The starting design is an antibody Fv, a heavy chain variable domain (HC) paired with a light chain variable domain (LC), and it sits across a helical surface of its target, the DUSAM domain-containing protein from Archangiaceae. Every structure and outcome described here is computed by a prediction model; no assay has measured any of them. Residues are numbered sequentially along each chain, not by an antibody numbering scheme.

Target sequence: MDDRQQLAALALRVQQGYALELADDLRALLRRTAPTAALSEAETEEALKNPEGAEALMGMILSRFREAQSRFLHSMYRMTSLRDAGDLEGARQQMRDVLAVELVPQYRRMAEEQLRGLDGPAPES

Starting design, HC then LC: VH: QVQLVQSGAEVKKPGASVKVSCKASGYTFTDFILHWVRQAPGQRPEWMGWIIPEDGVTKYSQKFQDRVNLTRDTSASTVFMELINLRFEDTAIYYCIRADDGGPWGQGTLVTVSS VL: EIVLTQSPLSLPVTLGQPASISCRSSQDLTESSFLNYLNWFQQRPGQSPRRLIYKISNRDSGVPDRFSGSGSGTDFTLRISRVEAEDIGVYYCMQDMGTIPTFGQGTRLEIK

Computed backbone of the complex, before any changes:
């Protein structure tokens, strides 16, 4: 189970009423995952001062990934529809719109890959 | 738990239309695209189209684009697939699928076209 | 359109023996490490498809560990380490890269 899956499973247990224990394992998990959600070291260490802060940090990390996934998925589908209709500039704009607001590095790289794909030979529709 | 629950089986005559519903639960309805596929007896599943529930944007298979319409009701977390001018070859099980690595699938809706 | 070609289309096996099913894609499905969209489904007689494997090698919840998926590029494999009677059915590979899903022809698994 990767780090984000571990964090998601823990958040579900907390939502079900389990108390969050801020042990070294959780601290390490949050330190590894926070930067992947574009949270700074300073923000992470401030949140880790107490269990309430750690819970808020966990929620923010997961919320950022959920929002990033939804944003990219919607733009990907709109982009392919526009591309197949022959509107290549409209298709590019879908990925530029992601890059204009997206902070999560993984999803920024995915949007950049899609833009590069649109700059190559046009696919047969 | 994520679930897609479809409306019940239907028997239709050639030339009629059918509207199959797919109600989503266990997740935020507008977060995922929904596909519709069908599977005729003995055949592989065949893609019909997708819909973005957030704004209703759709894409249809070229084969079905003149006969299929996908809509949604966000207040009911439900997507609808309407297929018009039914033919005998439209006899199949129709499935909705969440666009999340090929699943989950709805339980399927058998549509039988018979004179 | 991404075409998926399965082989064999019919696979008779002896109970307790391994089975392998191949799926070949007309396009590279692993070009980006973030977009690995090859899935495997089992369809038992009279039932709807059941997802077994997603993203090439991830076993879905409740799927026995005798099922495994592997592959890269254009060549992918579903393996059953020890076939059981309940494994009878048709197996499909599926891709949903590029937003239009396509399916292999299916492989009918039968017990000899």
């Amino acid at each position: 189970m990767d780090d984000r899956q571990q964090l998601a499973a823990l958040a579900l247990r907390v939502q079900q009423g389990y108390a969050l224990e801020l042990a070294d394992d959780l601290r390490a998990l949050l330190r590894r995952t926070a930067p992947t959600a574009a949270l700074s070291e300073a923000e992470t260490e401030e949140a880790l001062k107490n269990p309430e802060g750690a819970e808020a940090l966990m929620g923010m990390i997961l919320s950022r990934f959920r929002e990033a996934q939804s944003r990219f998925l919607h733009s990907m589908y709109r982009m392919t529809s526009l591309r197949d209709a022959g509107d290549l500039e409209g298709a590019r704009q879908q990925m530029r719109d992601v890059l204009a607001v997206e902070l999560v590095p993984q999803y920024r790289r995915m949007a950049e890959e899609q833009l590069r794909g649109l700059d190559g030979p046009a696919p047969e529709s | 738990q994520v679930q897609l629950v479809q409306s019940g089986a239907e028997v239709k005559k050639p030339g009629a239309s059918v509207k199959v519903s797919c109600k989503a639960s266990g997740y935020t309805f507008t977060d995922f695209i929904l596909h519709w596929v069908r599977q005729a007896p003995g055949q592989r599943p065949e893609w019909m189209g997708w819909i973005i529930p957030e704004d209703g944007v759709t894409k249809y298979s070229q084969k079905f684009q003149d006969r299929v319409n996908l809509t949604r009701d966000t207040s009911a977390s439900t997507v609808f697939m309407e297929l018009i001018n039914l033919r005998f070859e439209d006899t199949a099980i129709y499935y909705c699928i969440r666009a999340d690595d090929g699943g989950p699938w709805g339980q399927g809706t058998l549509v039988t076209v018979s004179s | 359109e991404i075409v998926l070609t399965q082989s064999p289309l019919s696979l008779p096996v002896t109970l307790g023996q391994p089975a392998s099913i191949s799926c070949r894609s007309s396009q590279d499905l692993t070009e980006s490490s973030f977009l690995n969209y090859l899935n495997w489904f089992q369809q038992r007689p009279g039932q709807s498809p059941r997802r077994l494997i997603y993203k090439i090698s991830n076993r879905d919840s409740g799927v026995p560990d005798r099922f495994s998926g592997s592959g890269s590029g254009t060549d992918f494999t579903l393996r059953i380490s020890r076939v059981e009677a309940e494994d009878i059915g048709v197996y499909y590979c599926m891709q949903d890269m590029g937003t239009i899903p396509t399916f292999g022809q299916g492989t009918r698994l039968e017990i000899k």

In the starting pose, the HC covers the middle of the site. Ile33, His35 and Trp50 gather around target Tyr77, with His35 also hydrogen-bonding to it. Ile52 lies against target His74, Tyr77 and Arg78, and the backbone of Thr30 hydrogen-bonds to His74. Charge frames this patch: HC Glu54 and Asp55 form salt bridges with target Arg78, and HC Lys59 pairs with target Asp84. The LC holds two flanks. Phe34 rests on target Gln106, Arg109 and Met110 beside a hydrogen bond from Ser32 to Glu113, while Thr99 contacts Met76, Tyr77 and Thr80 and hydrogen-bonds to Thr80. Each round below mutates the best design so far, called the template.

Round 1 combines HC F32Y with LC T99G. Phe32, in CDR-H1, only grazes target Gln69, Leu73 and His74, whereas Thr99, in CDR-L3, packs against Met76, Tyr77 and Thr80 and hydrogen-bonds to Thr80. The pair ranks worse, and the starting design remains the template. Tyr32 now brushes His74 alone, and Gly99 skims Tyr77 and Thr80, although LC Asp96 gains a hydrogen bond to Tyr77. Glycine has no side chain to replace what threonine offered, which may account for the loss, but the two mutations are not separated.

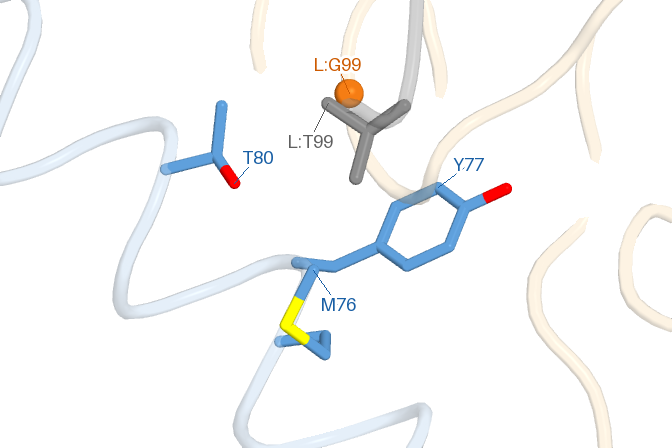
LC T99G near target Met76, Tyr77 and Thr80, with the old side chain in gray, the new one in orange and target residues in blue. These views use one predicted model apiece and draw its polar contacts as dashes; the text goes by what most predictions agree on, which may be fewer bonds.

Round 2 brings HC I33R and HC W50Y. Ile33 sits in CDR-H1 against target Leu73, His74 and Tyr77; Trp50, in CDR-H2, covers Tyr77 and Ser81. Together they are predicted to be severely damaging, and the template stays. The model no longer places the complex with confidence, so no new contacts can be read. A charged arginine in a largely apolar, aromatic pocket is a plausible cause, though the smaller Tyr50 may contribute.

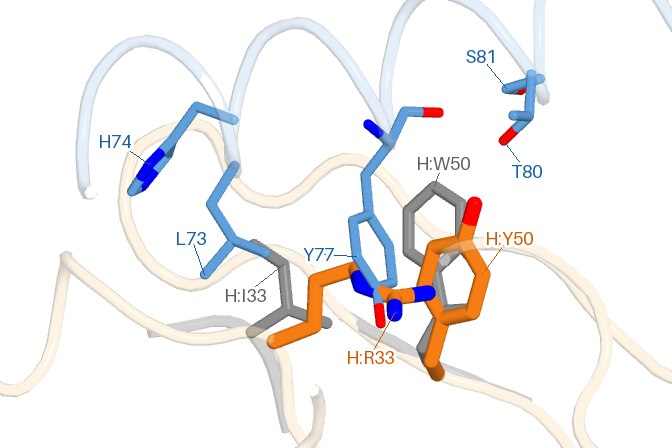
HC I33R and W50Y, laid onto the earlier design's pose, near target Leu73, His74, Tyr77, Thr80 and Ser81.

Round 3 makes HC D31Y and LC G98R. Asp31, in CDR-H1, lightly touches target Arg66, Ser70 and His74; Gly98, in CDR-L3, just reaches Thr80. This pair is predicted to improve binding and becomes the template. Tyr31 packs on Arg66 and Ser70, and its backbone hydrogen-bonds to Ser70. Arg98 finds no steady partner, and LC Phe34 lets go of Gln106. The larger aromatic surface of Tyr31 may help, but the gain belongs to the pair.

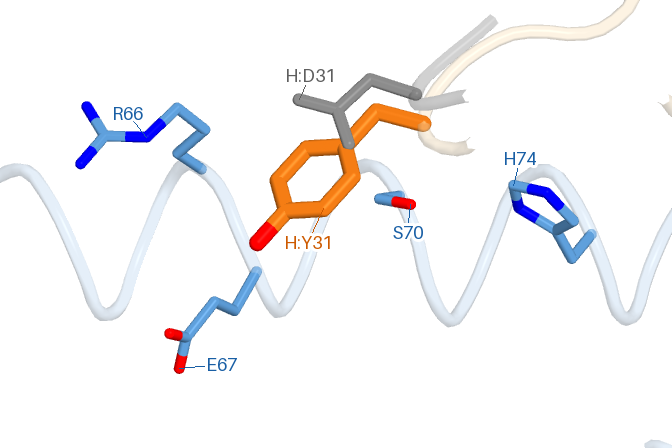
HC D31Y near target Arg66, Glu67, Ser70 and His74.

Round 4 changes HC W50N, LC F34Y and LC L35Y. Trp50 still covers target Tyr77 and Ser81. In CDR-L1, Phe34 has no steady contact in this template, while its neighbor Leu35 packs on Phe72 and Met110. The triple mutant is inferior by a wide margin, so the template is unchanged. Its pose is too uncertain to show what the new residues touch. Replacing the broad tryptophan with small, polar asparagine probably costs aromatic contact, but the LC mutations could also be to blame.

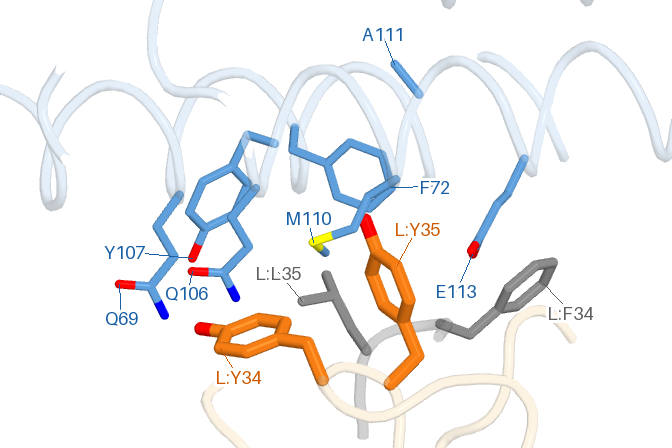
LC F34Y and L35Y, laid onto the earlier design's pose, near target Gln69, Phe72, Gln106, Tyr107, Met110, Ala111 and Glu113.

Round 5 returns HC position 31 to aspartate with Y31D and adds HC D100E and LC L35F. Tyr31 packs on target Arg66 and Ser70, with a backbone hydrogen bond to Ser70; Asp100, in CDR-H3, has no steady contact; Leu35 lies on Phe72 and Met110. The combination ranks better and is carried forward as the template. Asp31 keeps the Ser70 contacts but gives up Arg66. Glu100 reaches Leu73, Phe35 spreads over Phe72, Met110, Glu113 and Gln114, and LC Phe34 regains Gln106. The larger aromatic ring at LC 35 is a likely contributor, though it is not tested alone.

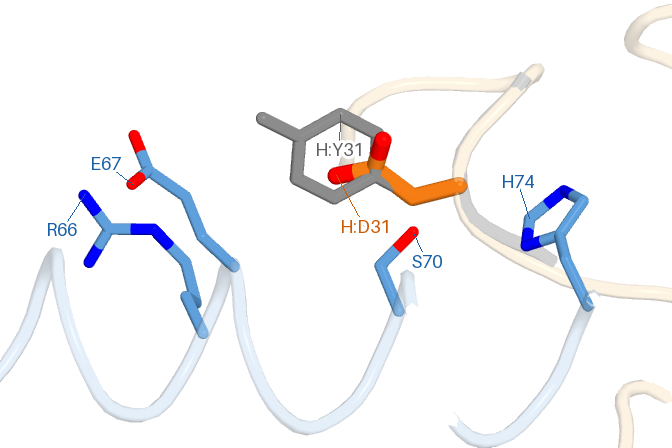
HC Y31D near target Arg66, Glu67, Ser70 and His74.

Round 6 pairs HC D55Q with LC F35Q. Asp55, in CDR-H2, holds a salt bridge with target Arg78, and Phe35 makes the broad contacts just described. The double mutant is predicted to impair binding severely, and the template holds. Gln55 only brushes Arg78, and HC Ile52 and Glu54 lose their contacts with that arginine too. Gln35 keeps Met110 alone, while LC Glu31 picks up a hydrogen bond to Gln114. Glutamine cannot supply aspartate's charge or phenylalanine's apolar surface, so either change could hurt.

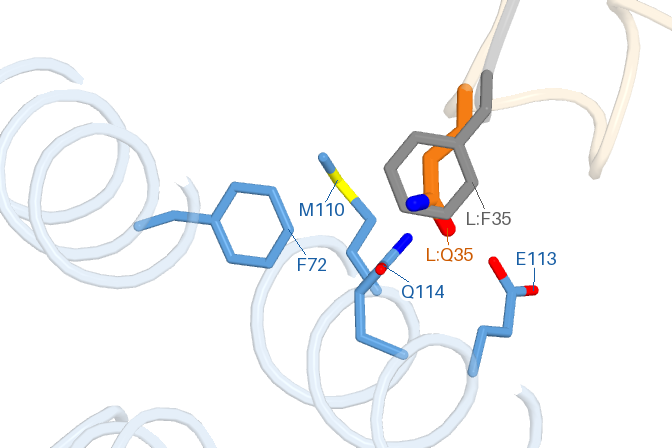
LC F35Q near target Phe72, Met110, Glu113 and Gln114.

Round 7 introduces HC F32E and HC D55Y. Phe32 lightly touches target Gln69, Leu73 and His74, and Asp55 again bridges to Arg78. These mutations are expected to hurt badly; the template does not move. No dependable pose emerges, so the new contacts stay unknown. Tyr55 lacks the negative charge that pairs with Arg78, which offers one reason, while Glu32 places a charge close to Leu73.

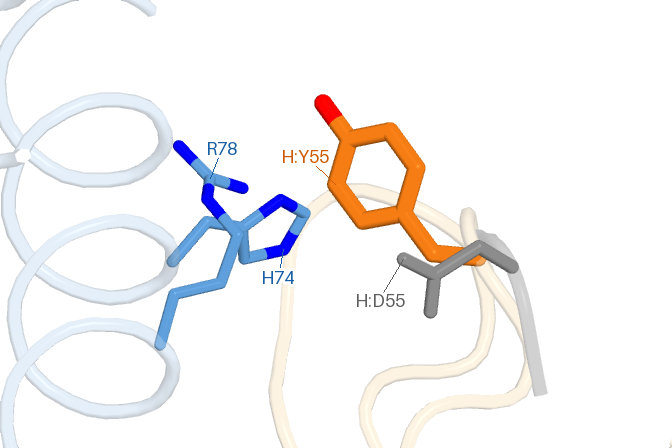
HC D55Y near target His74 and Arg78.

Round 8 joins LC F35S, LC Y54R and LC R98N. Phe35 packs on target Phe72, Met110, Glu113 and Gln114. Tyr54, a framework residue, hydrogen-bonds to Gln5, and Arg98 lies against Arg83 despite their like charges. The triple mutant ranks far worse and is not kept. Ser35 has no steady contact, Arg54 barely meets Gln5, and Asn98 skims Met76. HC Ile52 gains Tyr77 and HC Glu100 hydrogen-bonds to Gln69, but HC Trp50 leaves Ser81 and LC Ser32 drops its bond to Glu113. The loss of apolar surface at LC 35 is a reasonable suspect, though not an isolated one.

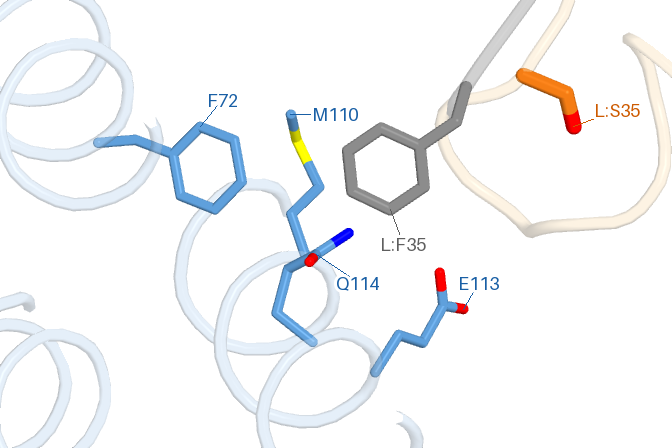
LC F35S near target Phe72, Met110, Glu113 and Gln114.

Round 9 trims three side chains with HC F32L, HC I52T and LC F34L. Phe32 grazes target Gln69, Leu73 and His74; Ile52 packs on Arg78; Phe34 covers Gln106, Arg109, Met110 and Glu113. The set is predicted to be strongly damaging, leaving the template in place. Leu32 settles on Gln69, Thr52 on His74, and Leu34 on only Arg109 and Met110. Elsewhere, HC Trp50 loses Ser81, and HC Glu54 loses both His74 and its salt bridge with Arg78. Smaller side chains probably cover less of the surface, but the three effects cannot be divided.

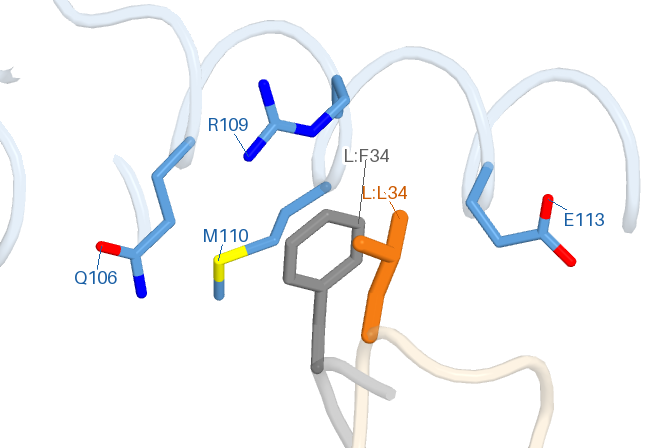
LC F34L near target Gln106, Arg109, Met110 and Glu113.

Round 10 applies HC D31M, HC D55N and LC T99Q. Asp31 contacts target Ser70, partly through a backbone hydrogen bond; Asp55 bridges to Arg78; Thr99 packs on Tyr77 and Thr80. By the score the result is greatly inferior, and the template remains. The model gives no trustworthy placement for the new side chains. Asparagine is close to aspartate in size but carries no charge, so losing the partner of Arg78 is a plausible cause, with the other two mutations still in question.

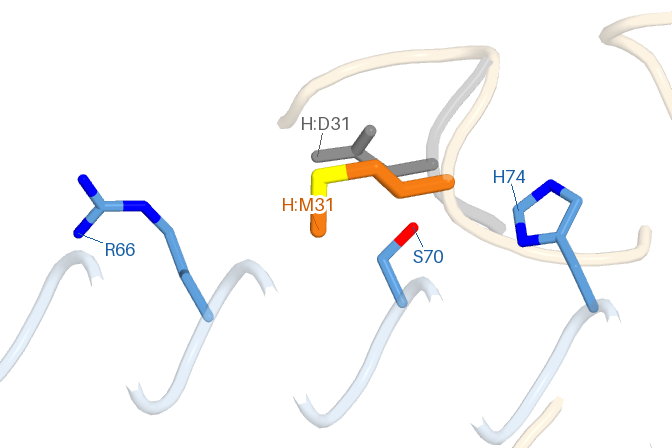
HC D31M, laid onto the earlier design's pose, near target Arg66, Ser70 and His74.

Round 11 tests LC F34W and LC R98D. Phe34 packs on target Gln106, Arg109, Met110 and Glu113, and Arg98 lies against the like-charged Arg83. The pair is predicted to be tolerated, with essentially no change, and the template is retained. Trp34 keeps all of those contacts except Glu113, and Asp98 forms a salt bridge with Arg83. HC Lys59 now comes near Arg83, however, and HC Asp31 no longer packs on Ser70. These shifts may offset the new salt bridge, though the contacts do not settle why there is no gain.

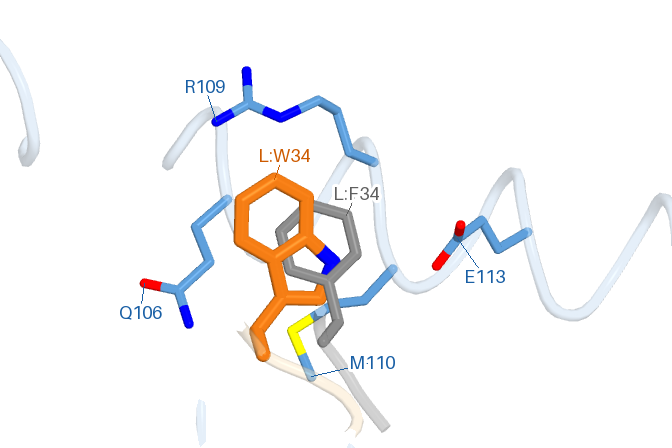
LC F34W near target Gln106, Arg109, Met110 and Glu113.

Round 12 changes LC R98Q and LC T99G, adjacent positions in CDR-L3. Arg98 is again beside target Arg83, and Thr99 packs on Tyr77 and Thr80. The double mutant is predicted to impair binding by a large margin, so it is set aside. Gln98 brushes Thr80, Gly99 barely meets Tyr77, and LC Phe35 loses Glu113. Removing the Thr99 side chain is the likelier problem, since position 98 also accepts aspartate in round 11, but this pair does not prove it.

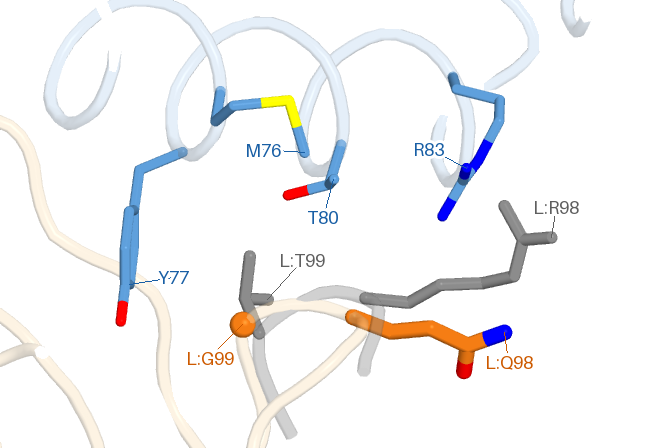
LC R98Q and T99G near target Met76, Tyr77, Thr80 and Arg83.

Round 13 makes HC D31Y and HC I33V. Asp31 contacts target Ser70 through packing and a backbone hydrogen bond, and Ile33 packs on Leu73, His74 and Tyr77. The pair is predicted to be advantageous and becomes the template. Tyr31 again reaches Arg66 as well as Ser70 and keeps the backbone bond. Val33 stays on Leu73 and Tyr77 but leaves His74, to which HC Glu54 now hydrogen-bonds. Added aromatic contact at position 31 may outweigh the slightly smaller side chain at 33, though the share of each is unresolved.

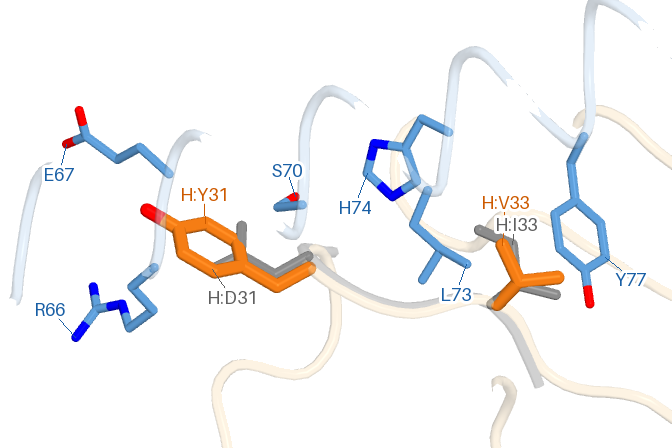
HC D31Y and I33V near target Arg66, Glu67, Ser70, Leu73, His74 and Tyr77.

Round 14 tries HC T28D and LC R98V. Thr28, in CDR-H1, has no steady contact, and Arg98 remains close to the like-charged target Arg83. Predicted binding is about level with the template, which is kept. Asp28 also finds no partner, and Val98 just touches Thr80, while LC Phe34 adds Gln114. Both sites appear peripheral, which fits the flat result.

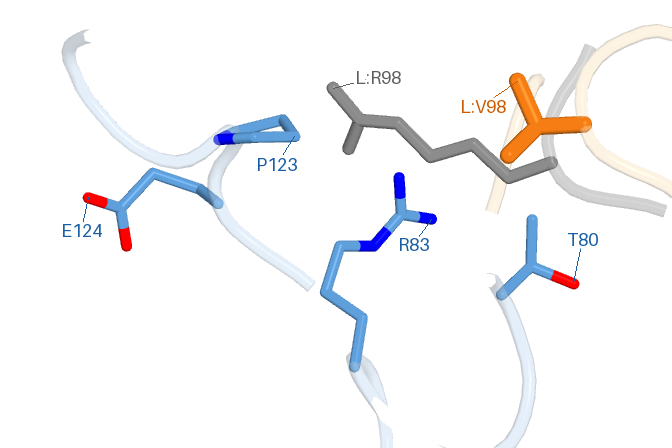
LC R98V near target Thr80, Arg83, Pro123 and Glu124.

Round 15 combines HC F32Y, HC E100D and LC D60S. Phe32 packs on target Leu73; Glu100 hydrogen-bonds to Gln69 and packs on Leu73; Asp60, in CDR-L2, has no steady contact. The score barely moves, so the mutations are tolerated but not adopted. Tyr32 makes only light contact with Gln69, Leu73 and His74, Asp100 grazes Gln69, and Ser60 remains without a partner. LC Phe34 also loses Glu113. The similar character of each HC replacement may explain the tolerance, even though contacts thin out.

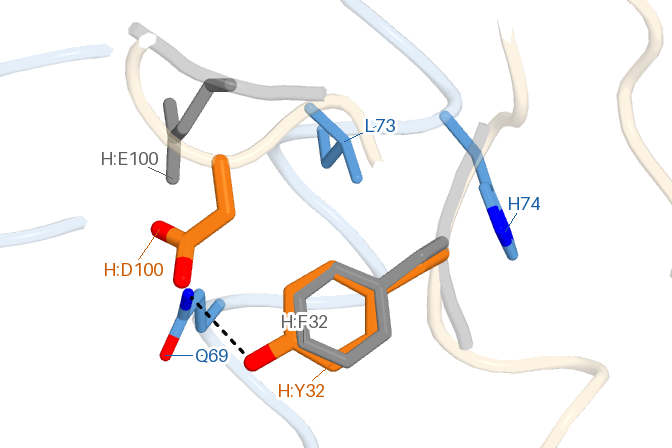
HC F32Y and E100D near target Gln69, Leu73 and His74.

The best design overall is the one from round 13, predicted to be far better than the start. It differs by HC D31Y, I33V and D100E and by LC L35F and G98R.

Final design, HC then LC: VH: QVQLVQSGAEVKKPGASVKVSCKASGYTFTYFVLHWVRQAPGQRPEWMGWIIPEDGVTKYSQKFQDRVNLTRDTSASTVFMELINLRFEDTAIYYCIRAEDGGPWGQGTLVTVSS VL: EIVLTQSPLSLPVTLGQPASISCRSSQDLTESSFFNYLNWFQQRPGQSPRRLIYKISNRDSGVPDRFSGSGSGTDFTLRISRVEAEDIGVYYCMQDMRTIPTFGQGTRLEIK

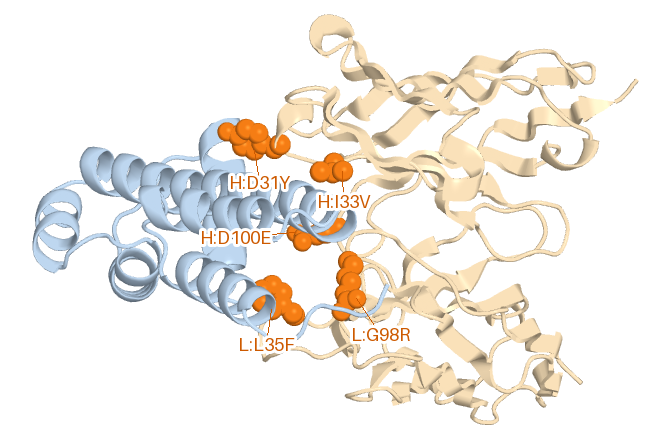
The whole final complex, with the target in pale blue, the binder in pale orange and the side chains that differ from the start as orange spheres.

For this target, the predictions favor an apolar and aromatic center framed by matched charge. Around Leu73 and Tyr77, HC position 33 suits a compact apolar residue, valine or isoleucine, and HC 50 keeps its tryptophan; arginine at 33 and tyrosine or asparagine at 50 appear only in failing combinations. Next to Arg78, HC 55 is best left as aspartate, since glutamine, tyrosine and asparagine all coincide with large predicted losses, though always in company. Glu54 supports the same arginine but is never mutated.

On the LC side, position 35 favors phenylalanine over Phe72 and Met110. Leucine serves in earlier templates, while tyrosine, glutamine and serine all fall in much poorer sets. Position 34 accepts phenylalanine or tryptophan; leucine and tyrosine are doubtful, but neither is tested alone. Thr99 is worth keeping, because both glycine combinations and the glutamine one lose ground.

Other positions leave more freedom. HC 31 works as tyrosine or aspartate, with tyrosine in the best design and methionine seen only in a failing set. HC 32 tolerates tyrosine in the final setting, and HC 100 accepts glutamate or aspartate. LC 98 accepts arginine, aspartate or valine, so its charge does not appear decisive. The main things to avoid are charge in the apolar center, loss of the negative charge facing Arg78, and small or polar replacements where LC Phe35 covers the helices.